Side-chain replacements in a minibinder against a YkgJ family cysteine cluster protein

The target is a YkgJ family cysteine cluster protein from a Candidatus Bathyarchaeota archaeon, possibly a single domain of it.

Target sequence: MHCLHCGKCCHRTEMELSLKDIQRLASAGFRPEDFITVHGDVPRLRNVNGWCYFYDPFKRRCKAYKLRPLGCRIYPVIYVEGEGFTLDKLCPMRHTVSEKEFKLKAKTLKKLLAKIDLERKAFLTLL

Starting binder sequence: MKQSEKVEILANHLGLASIELIQAVRKSARNGNSEASKKEVRKRFKKFEKIAKLLEKHLKKFLNQ

Structure prediction before any mutation:
Amino acid sequence: MHCLHCGKCCHRTEMELSLKDIQRLASAGFRPEDFITVHGDVPRLRNVNGWCYFYDPFKRRCKAYKLRPLGCRIYPVIYVEGEGFTLDKLCPMRHTVSEKEFKLKAKTLKKLLAKIDLERKAFLTLL
Amino acid sequence: MKQSEKVEILANHLGLASIELIQAVRKSARNGNSEASKKEVRKRFKKFEKIAKLLEKHLKKFLNQ
């Protein structure tokens, strides 16, 4: 996949974070209270004025691109409830994703989503 | 689920609750400590406190293995 840094996926993002994503970004010096929002006991990327904390819409650059969450690395492969794994129509470069890349990323995304859900459910059982 | 896993899950979620509390406090300070924003701070602290108590309970069990 060839990213043009258009930022369309970074506008009002709902990207969920794994614990590993959070640890990697925190180890790089980013403060969790700046980049995380919690929704339904699941950590997500925080938006500031409609944009992901890490995305600068004027420079058209993600300041954490090399360290971006796994879900951002898998993008434009997404999971849509009722449709399954698909390419996000919002991404103008989605056609650069080969069938081989799509299958690999969909498998990785399935594992990621299951892990996030398991972490949330495990917490709820302890409440 | 192992006792160590329970401790880790609760410690991680205590961290998330701390983040939410920090964000609520910052928002209250920016909004002149309105009653609505103070209510949100109290709500976030109650969640933090509940998780901290659960963590203490499970940590004691872990240490007594």
């Amino acid at each position: 996949m060839h990213c043009l840094h258009c930022g369309k996926c970074c506008h009002r993002t709902e990207m969920e974070l794994s614990l590993k994503d959070i640890q990697r970004l925190a180890s790089a010096g980013f403060r969790p209270e700046d980049f995380i929002t919690v929704h339904g006991d699941v950590p997500r990327l925080r938006n500031v004025n409609g944009w992901c904390y890490f995305y600068d819409p004027f420079k058209r650059r993600c300041k954490a691109y090399k360290l971006r969450p796994l879900g951002c690395r898998i993008y434009p492969v997404i999971y849509v409830e009722g449709e399954g794994f698909t390419l996000d129509k919002l991404c103008p470069m989605r056609h650069t994703v080969s069938e081989k890349e799509f299958k690999l990323k969909a498998k990785t995304l399935k594992k990621l989503l299951a892990k996030i859900d398991l972490e949330r459910k495990a917490f709820l059982t302890l409440l | 689920m192992k006792q160590s896993e329970k401790v880790e899950i609760l410690a991680n979620h205590l961290g998330l609750a701390s983040i939410e509390l920090i964000q609520a406090v910052r928002k209250s300070a920016r909004n002149g400590n309105s009653e609505a924003s103070k209510k949100e701070v109290r709500k976030r602290f109650k969640k933090f406190e509940k998780i901290a108590k659960l963590l203490e309970k499970h940590l004691k069990k872990f240490l007594n293995q």

The site spans helical target residues, including Leu19, Pro32, Glu33 and a stretch from Glu119 to Leu126, the strand residues Ile36, Val38, Pro43 and Arg46, and the loop residues Asp41 and Leu127. The 65-residue binder meets it with two helices. All structures and outcomes come from computational prediction, with nothing measured in the laboratory. Each step modifies the incumbent, the best design so far, and is compared with it. Residues belong to the binder unless assigned to the target.

Step 1. Gln23His alters a first-helix residue that hydrogen bonds to the target backbone at Glu33 and Ile36, while Leu54Ala shortens a second-helix contact with target Leu127. The design ranks higher and becomes the incumbent. His23 keeps the Glu33 bond, and Arg26 loses its salt bridge to target Asp34. Ala54 only grazes the target, but Lys50 and Ile51 now reach target Leu127, so the smaller residue may let the helix settle differently. Neither replacement is tested alone.

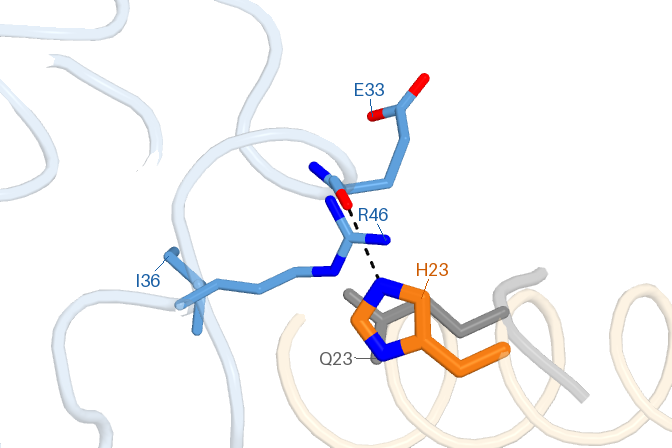
Gln23His near target Glu33, Ile36 and Arg46, with the old side chain gray, the new one orange and target residues blue. Each close-up shows one of several predicted models, with close polar atoms joined by dashes; the text goes by what most predictions agree on, which may be fewer bonds.

Step 2. Leu16Phe enlarges a first-helix residue lying against target Ile36, Val38 and Pro43. Predicted binding is unchanged, and Leu16 stays. The ring keeps target Pro43 but turns to target Leu19 and Ile22, apparently trading one hydrophobic surface for a comparable one.

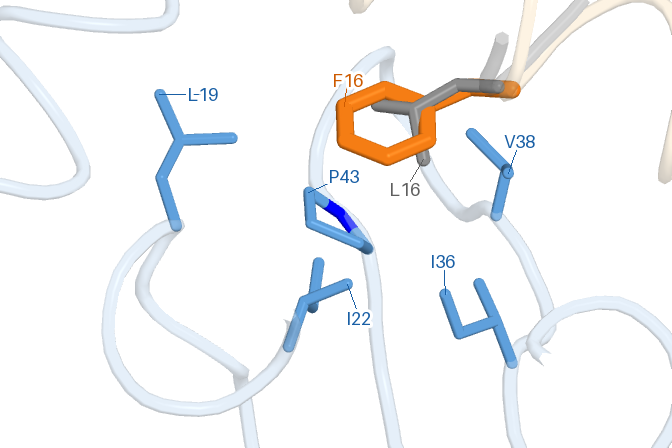
Leu16Phe among target Leu19, Ile22, Ile36, Val38 and Pro43.

Step 3. Lys6Tyr in the first helix and Lys50Ser in the second remove lysines resting on target Leu126 and Leu127, respectively. The pair is predicted to be strongly deleterious and is discarded. Tyr6 still meets target Leu126, but Ser50 makes little contact, and Leu10 leaves target Phe123. Despite new contacts from Met1 and His58, packing along this target helix may be disturbed.

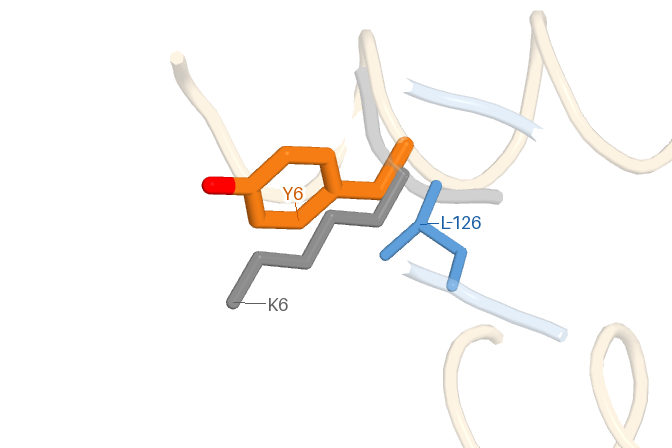
Lys6Tyr beside target Leu126.

Step 4. His13Tyr changes a first-helix residue that packs against target Phe123. Predicted binding is improved, and Tyr13 is carried forward. The tyrosine retains that contact, adds target Leu19 and Glu119, and hydrogen bonds to the backbone of target Arg120. The gain belongs to this lone replacement, probably because a longer aromatic side chain with a polar tip fills the space more completely.

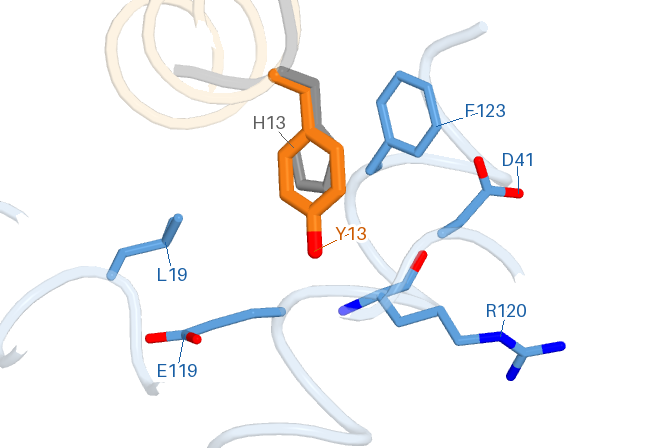
His13Tyr with target Leu19, Asp41, Glu119, Arg120 and Phe123.

Step 5. Ile19Phe enlarges the first-helix residue seated on target Pro32, Glu33 and Ile36, and Lys50Ile replaces a contact with target Leu127. The variant is a poorer predicted binder and is not kept. Phe19 has the same partners, but Leu16 loses target Val38, and both positions 50 and 51 ease away from target Leu127. The ring may be too bulky, although Ile50 could also contribute.

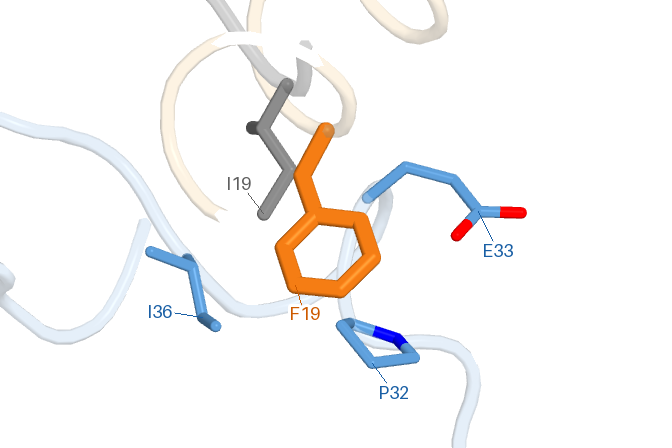
Ile19Phe against target Pro32, Glu33 and Ile36.

Step 6. Lys50Ala trims the lysine lying on target Leu127. The change is predicted to be neutral, leaving the incumbent in place. Ala50 hardly reaches the target, which suggests the lysine's contact is dispensable. Tyr13 also switches its backbone hydrogen bond from target Arg120 to target Asp41 at no evident cost.

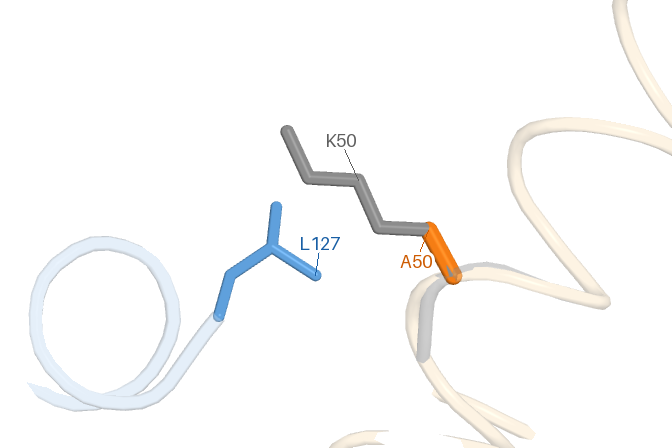
Lys50Ala near target Leu127.

Step 7. Ile19Arg introduces charge over target Pro32, Glu33 and Ile36, while Ile51Val shortens a second-helix contact with target Phe123 and Leu127. The design ranks far lower and is dropped. Arg19 loses target Ile36 and forms no salt bridge with target Glu33; Val51 loses target Leu127. New polar links from Glu20 and His23 to target Arg46 apparently cannot offset the lost hydrophobic packing.

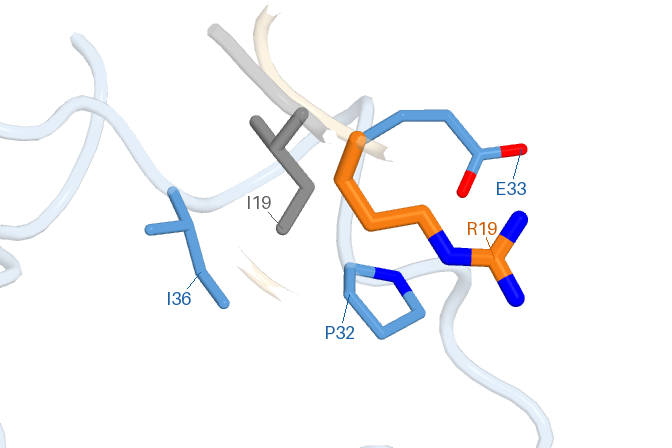
Ile19Arg with target Pro32, Glu33 and Ile36.

Step 8. Tyr13Glu removes the ring touching target Leu19, Glu119, Arg120 and Phe123, and Ile19Leu reshapes the contact with target Pro32, Glu33 and Ile36. Predicted binding is sharply reduced, so both are rejected. Leu19 of the binder keeps the isoleucine's partners. Glu13 forms a salt bridge with target Arg120 but gives up target Leu19 and Glu119, making loss of the ring the likelier cause.

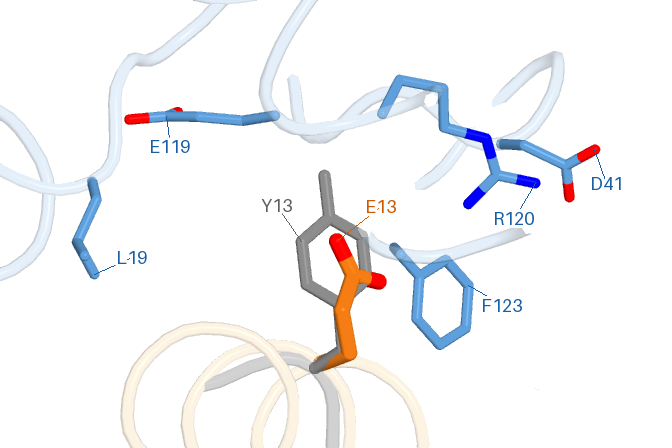
Tyr13Glu amid target Leu19, Glu119, Arg120 and Phe123.

Step 9. Asn12Val and Glu20Lys alter first-helix residues that touch target Leu19 and Val38, respectively. Together they are predicted to destabilize the complex substantially, and the incumbent stands. Both contacts persist, but Lys47 loses its salt bridge to target Asp41. The charge reversal may upset local electrostatics, or the branched valine may fit poorly.

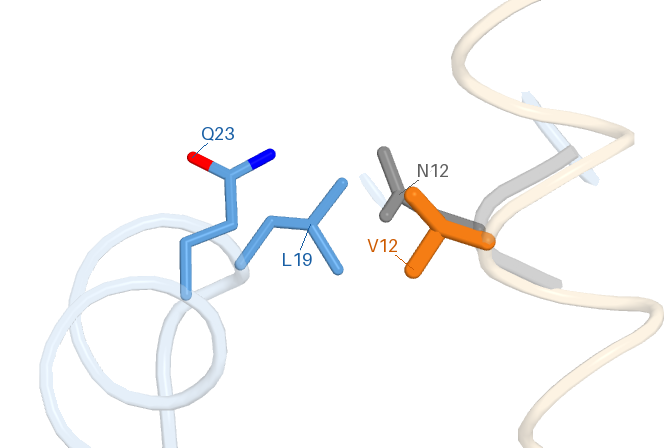
Asn12Val near target Leu19 and Gln23.

Step 10. Lys6Leu and Asn12Ile place hydrophobic side chains where polar ones meet target Leu126 and Leu19. The result is a much poorer predicted binder and is set aside. Each keeps its partner, yet Tyr13 loses target Glu119. As in step 9, a branched residue at position 12 accompanies a large decline, perhaps by crowding the interface beside the tyrosine.

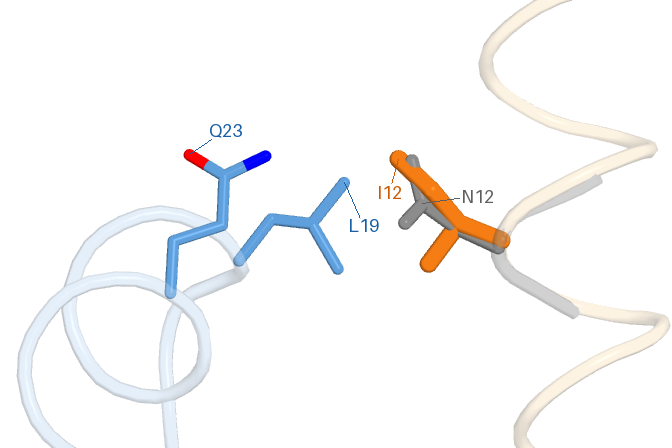
Asn12Ile beside target Leu19 and Gln23.

Step 11. Leu16His changes the contact with target Ile36, Val38 and Pro43, and Lys50Asn that with target Leu127. The variant ranks much lower and is not retained. His16 holds only target Pro43, while Asn50 makes scant contact. Since alanine is tolerated at position 50, the more plausible cause is a polar ring facing a hydrophobic patch.

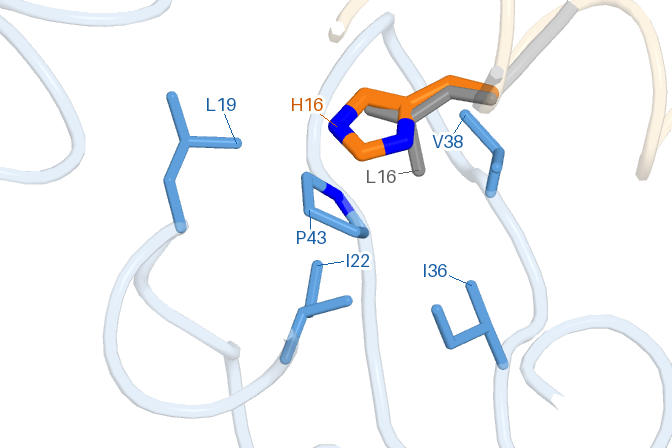
Leu16His with target Leu19, Ile22, Ile36, Val38 and Pro43.

Step 12. Met1Ala shortens the terminal residue, which brushes target Ala122, and Ile9Leu alters a first-helix contact with target Phe123 and Leu126. The ranking is essentially level, and neither is adopted. Ala1 has no persistent contact, while Leu9 exchanges target Leu126 for Ala122, seemingly an even trade.

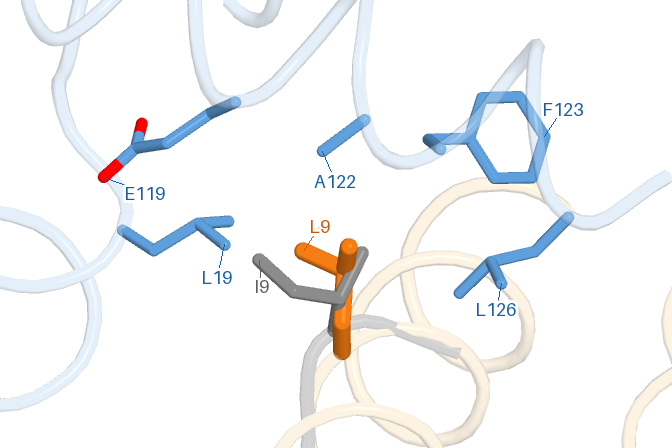
Ile9Leu near target Ala122, Phe123 and Leu126.

Step 13. Asn12His changes the residue on target Leu19, and Tyr13Ala strips the ring from target Leu19, Glu119, Arg120 and Phe123. Predicted binding falls steeply, and the incumbent remains. His12 keeps its partner, but Ala13 touches only target Phe123, and Leu16 loses target Ile36. This fits an anchoring role for tyrosine, though His12 may share responsibility.

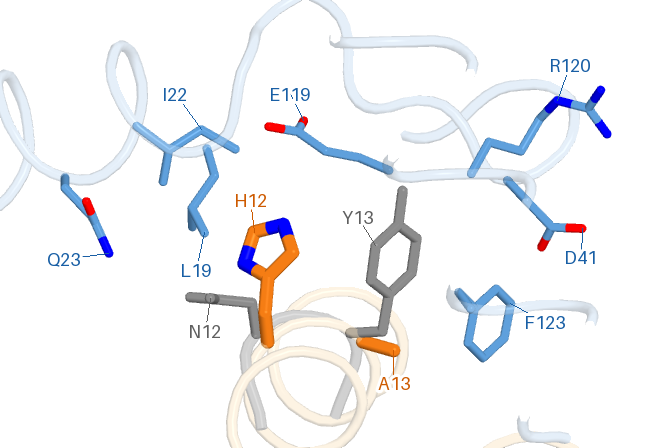
Tyr13Ala and Asn12His with target Leu19, Glu119, Arg120 and Phe123.

Step 14. Ile19Pro replaces the residue on target Pro32, Glu33 and Ile36, while Lys47His removes the second-helix lysine paired with target Asp41. The combination is predicted to be highly deleterious and is abandoned. Pro19 loses target Ile36, and His47 packs against target Phe123 without the salt bridge. Proline lacks the backbone hydrogen a helix needs, so distortion may compound these losses.

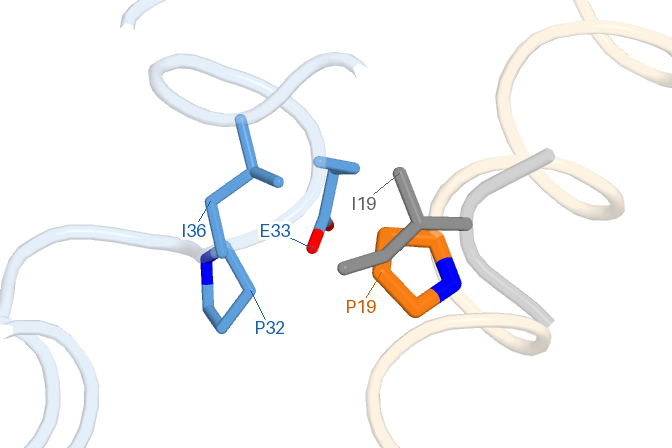
Ile19Pro beside target Pro32, Glu33 and Ile36.

Step 15. Asn12Gly removes the side chain on target Leu19, and Ile19Val shortens the one on target Pro32, Glu33 and Ile36. The pair is predicted to stabilize the complex, giving a new incumbent. Val19 keeps all these partners, while Gly12 scarcely touches the target. Tyr13 now packs against target Asp41 and bonds to its backbone instead of that of target Arg120, a switch also seen in neutral and lower-ranking variants. Reduced bulk may let the helix seat better, but the credit cannot be divided.

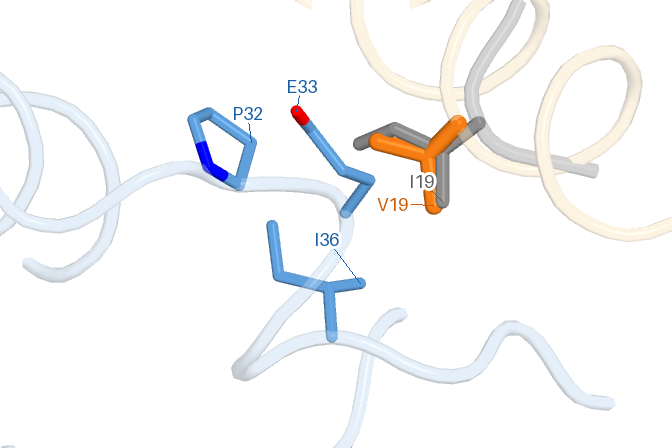
Ile19Val on target Pro32, Glu33 and Ile36.

Step 16. Lys6Leu and Ile9Leu alter contacts with target Leu126 and Phe123, respectively. Predicted binding is reduced, and both are discarded. Leu6 keeps its partner, whereas Leu9 leaves target Phe123 for Glu119 and Ala122. That shift may matter, but Leu9 is tolerated in step 12, which also casts suspicion on losing Lys6.

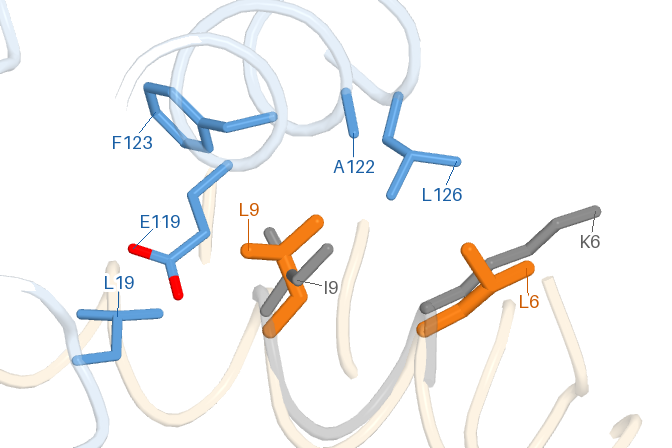
Ile9Leu and Lys6Leu near target Glu119, Ala122, Phe123 and Leu126.

Step 17. Leu16Glu puts an acid in place of the leucine on target Ile36, Val38 and Pro43, and Glu20Lys reverses the charge beside target Val38. The design ranks below the incumbent, which is retained. Glu16 keeps only target Pro43. Lys20 gains a backbone hydrogen bond to target Gly40, but Tyr13 and Lys47 both lose target Asp41. Poorer hydrophobic coverage and the broken salt bridge are plausible causes.

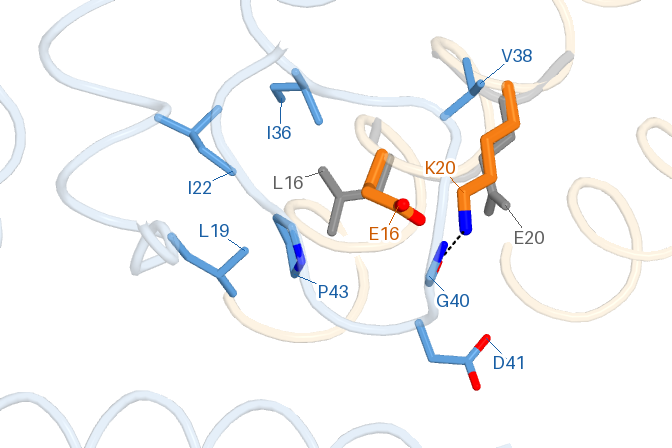
Leu16Glu and Glu20Lys with target Ile36, Val38, Gly40, Asp41 and Pro43.

Step 18. Met1Leu changes the residue on target Ala122, and Val19Glu the one on target Pro32, Glu33 and Ile36. This is a far poorer predicted binder and is rejected. Leu1 makes only slight contact. Glu19 loses target Ile36 and takes over from His23 in bonding to the backbone of target Glu33. That brings like charges together, and their repulsion probably contributes.

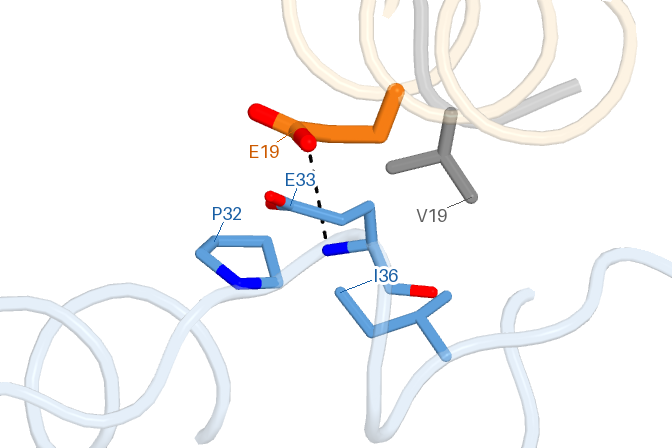
Val19Glu against target Pro32, Glu33 and Ile36.

Step 19. Glu8Met replaces a first-helix residue that only skims target Leu19. Predicted binding is unaffected, and Glu8 stays. Met8 finds no stable contact, so the position appears peripheral.

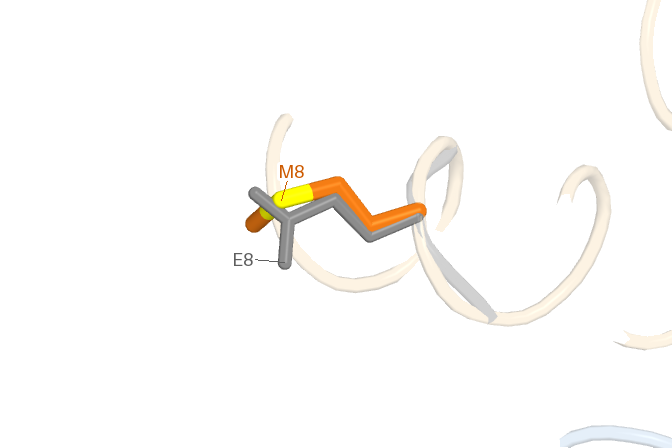
Glu8Met, with no target residue close enough to be drawn.

The best design is the incumbent from step 15, carrying Asn12Gly, His13Tyr, Ile19Val, Gln23His and Leu54Ala. It ranks far above the start, and its interface is predicted with confidence.

Final binder sequence: MKQSEKVEILAGYLGLASVELIHAVRKSARNGNSEASKKEVRKRFKKFEKIAKALEKHLKKFLNQ

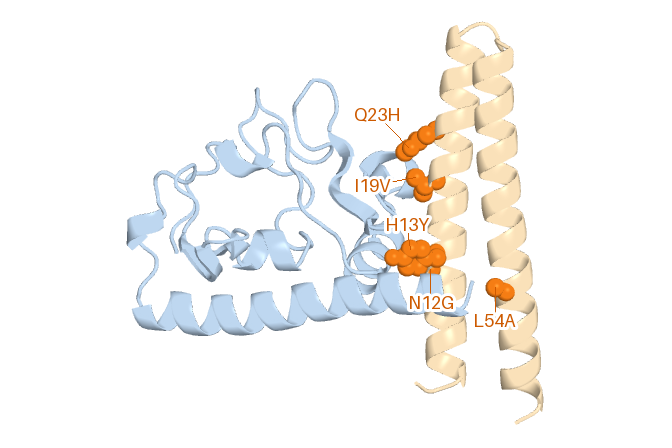
The final complex, with the target pale blue, the binder pale orange and side chains that differ from the start as orange spheres.

For this target, the predictions favor an interface carried mainly by binder positions 13, 16 and 19. Position 13 suits tyrosine, which packs against target Leu19 and Phe123 while bonding to nearby backbone. Position 16 suits a hydrophobic side chain, leucine or phenylalanine, beside target Pro43. Position 19 suits a compact branched one, valine or isoleucine, on target Pro32, Glu33 and Ile36. Around these, the preferred design has glycine at 12, His23 bonding to the backbone of target Glu33, Lys47 paired with target Asp41, and Ile9 and Ile51 on target Phe123, with alanine at 54.

The predictions disfavor polar or charged residues at 16, bulk, charge or proline at 19, loss of the ring at 13, branched or bulky residues at 12, lysine at 20 and replacement of Lys6. These cautions rest on paired replacements, so each is less certain than the preference for Tyr13.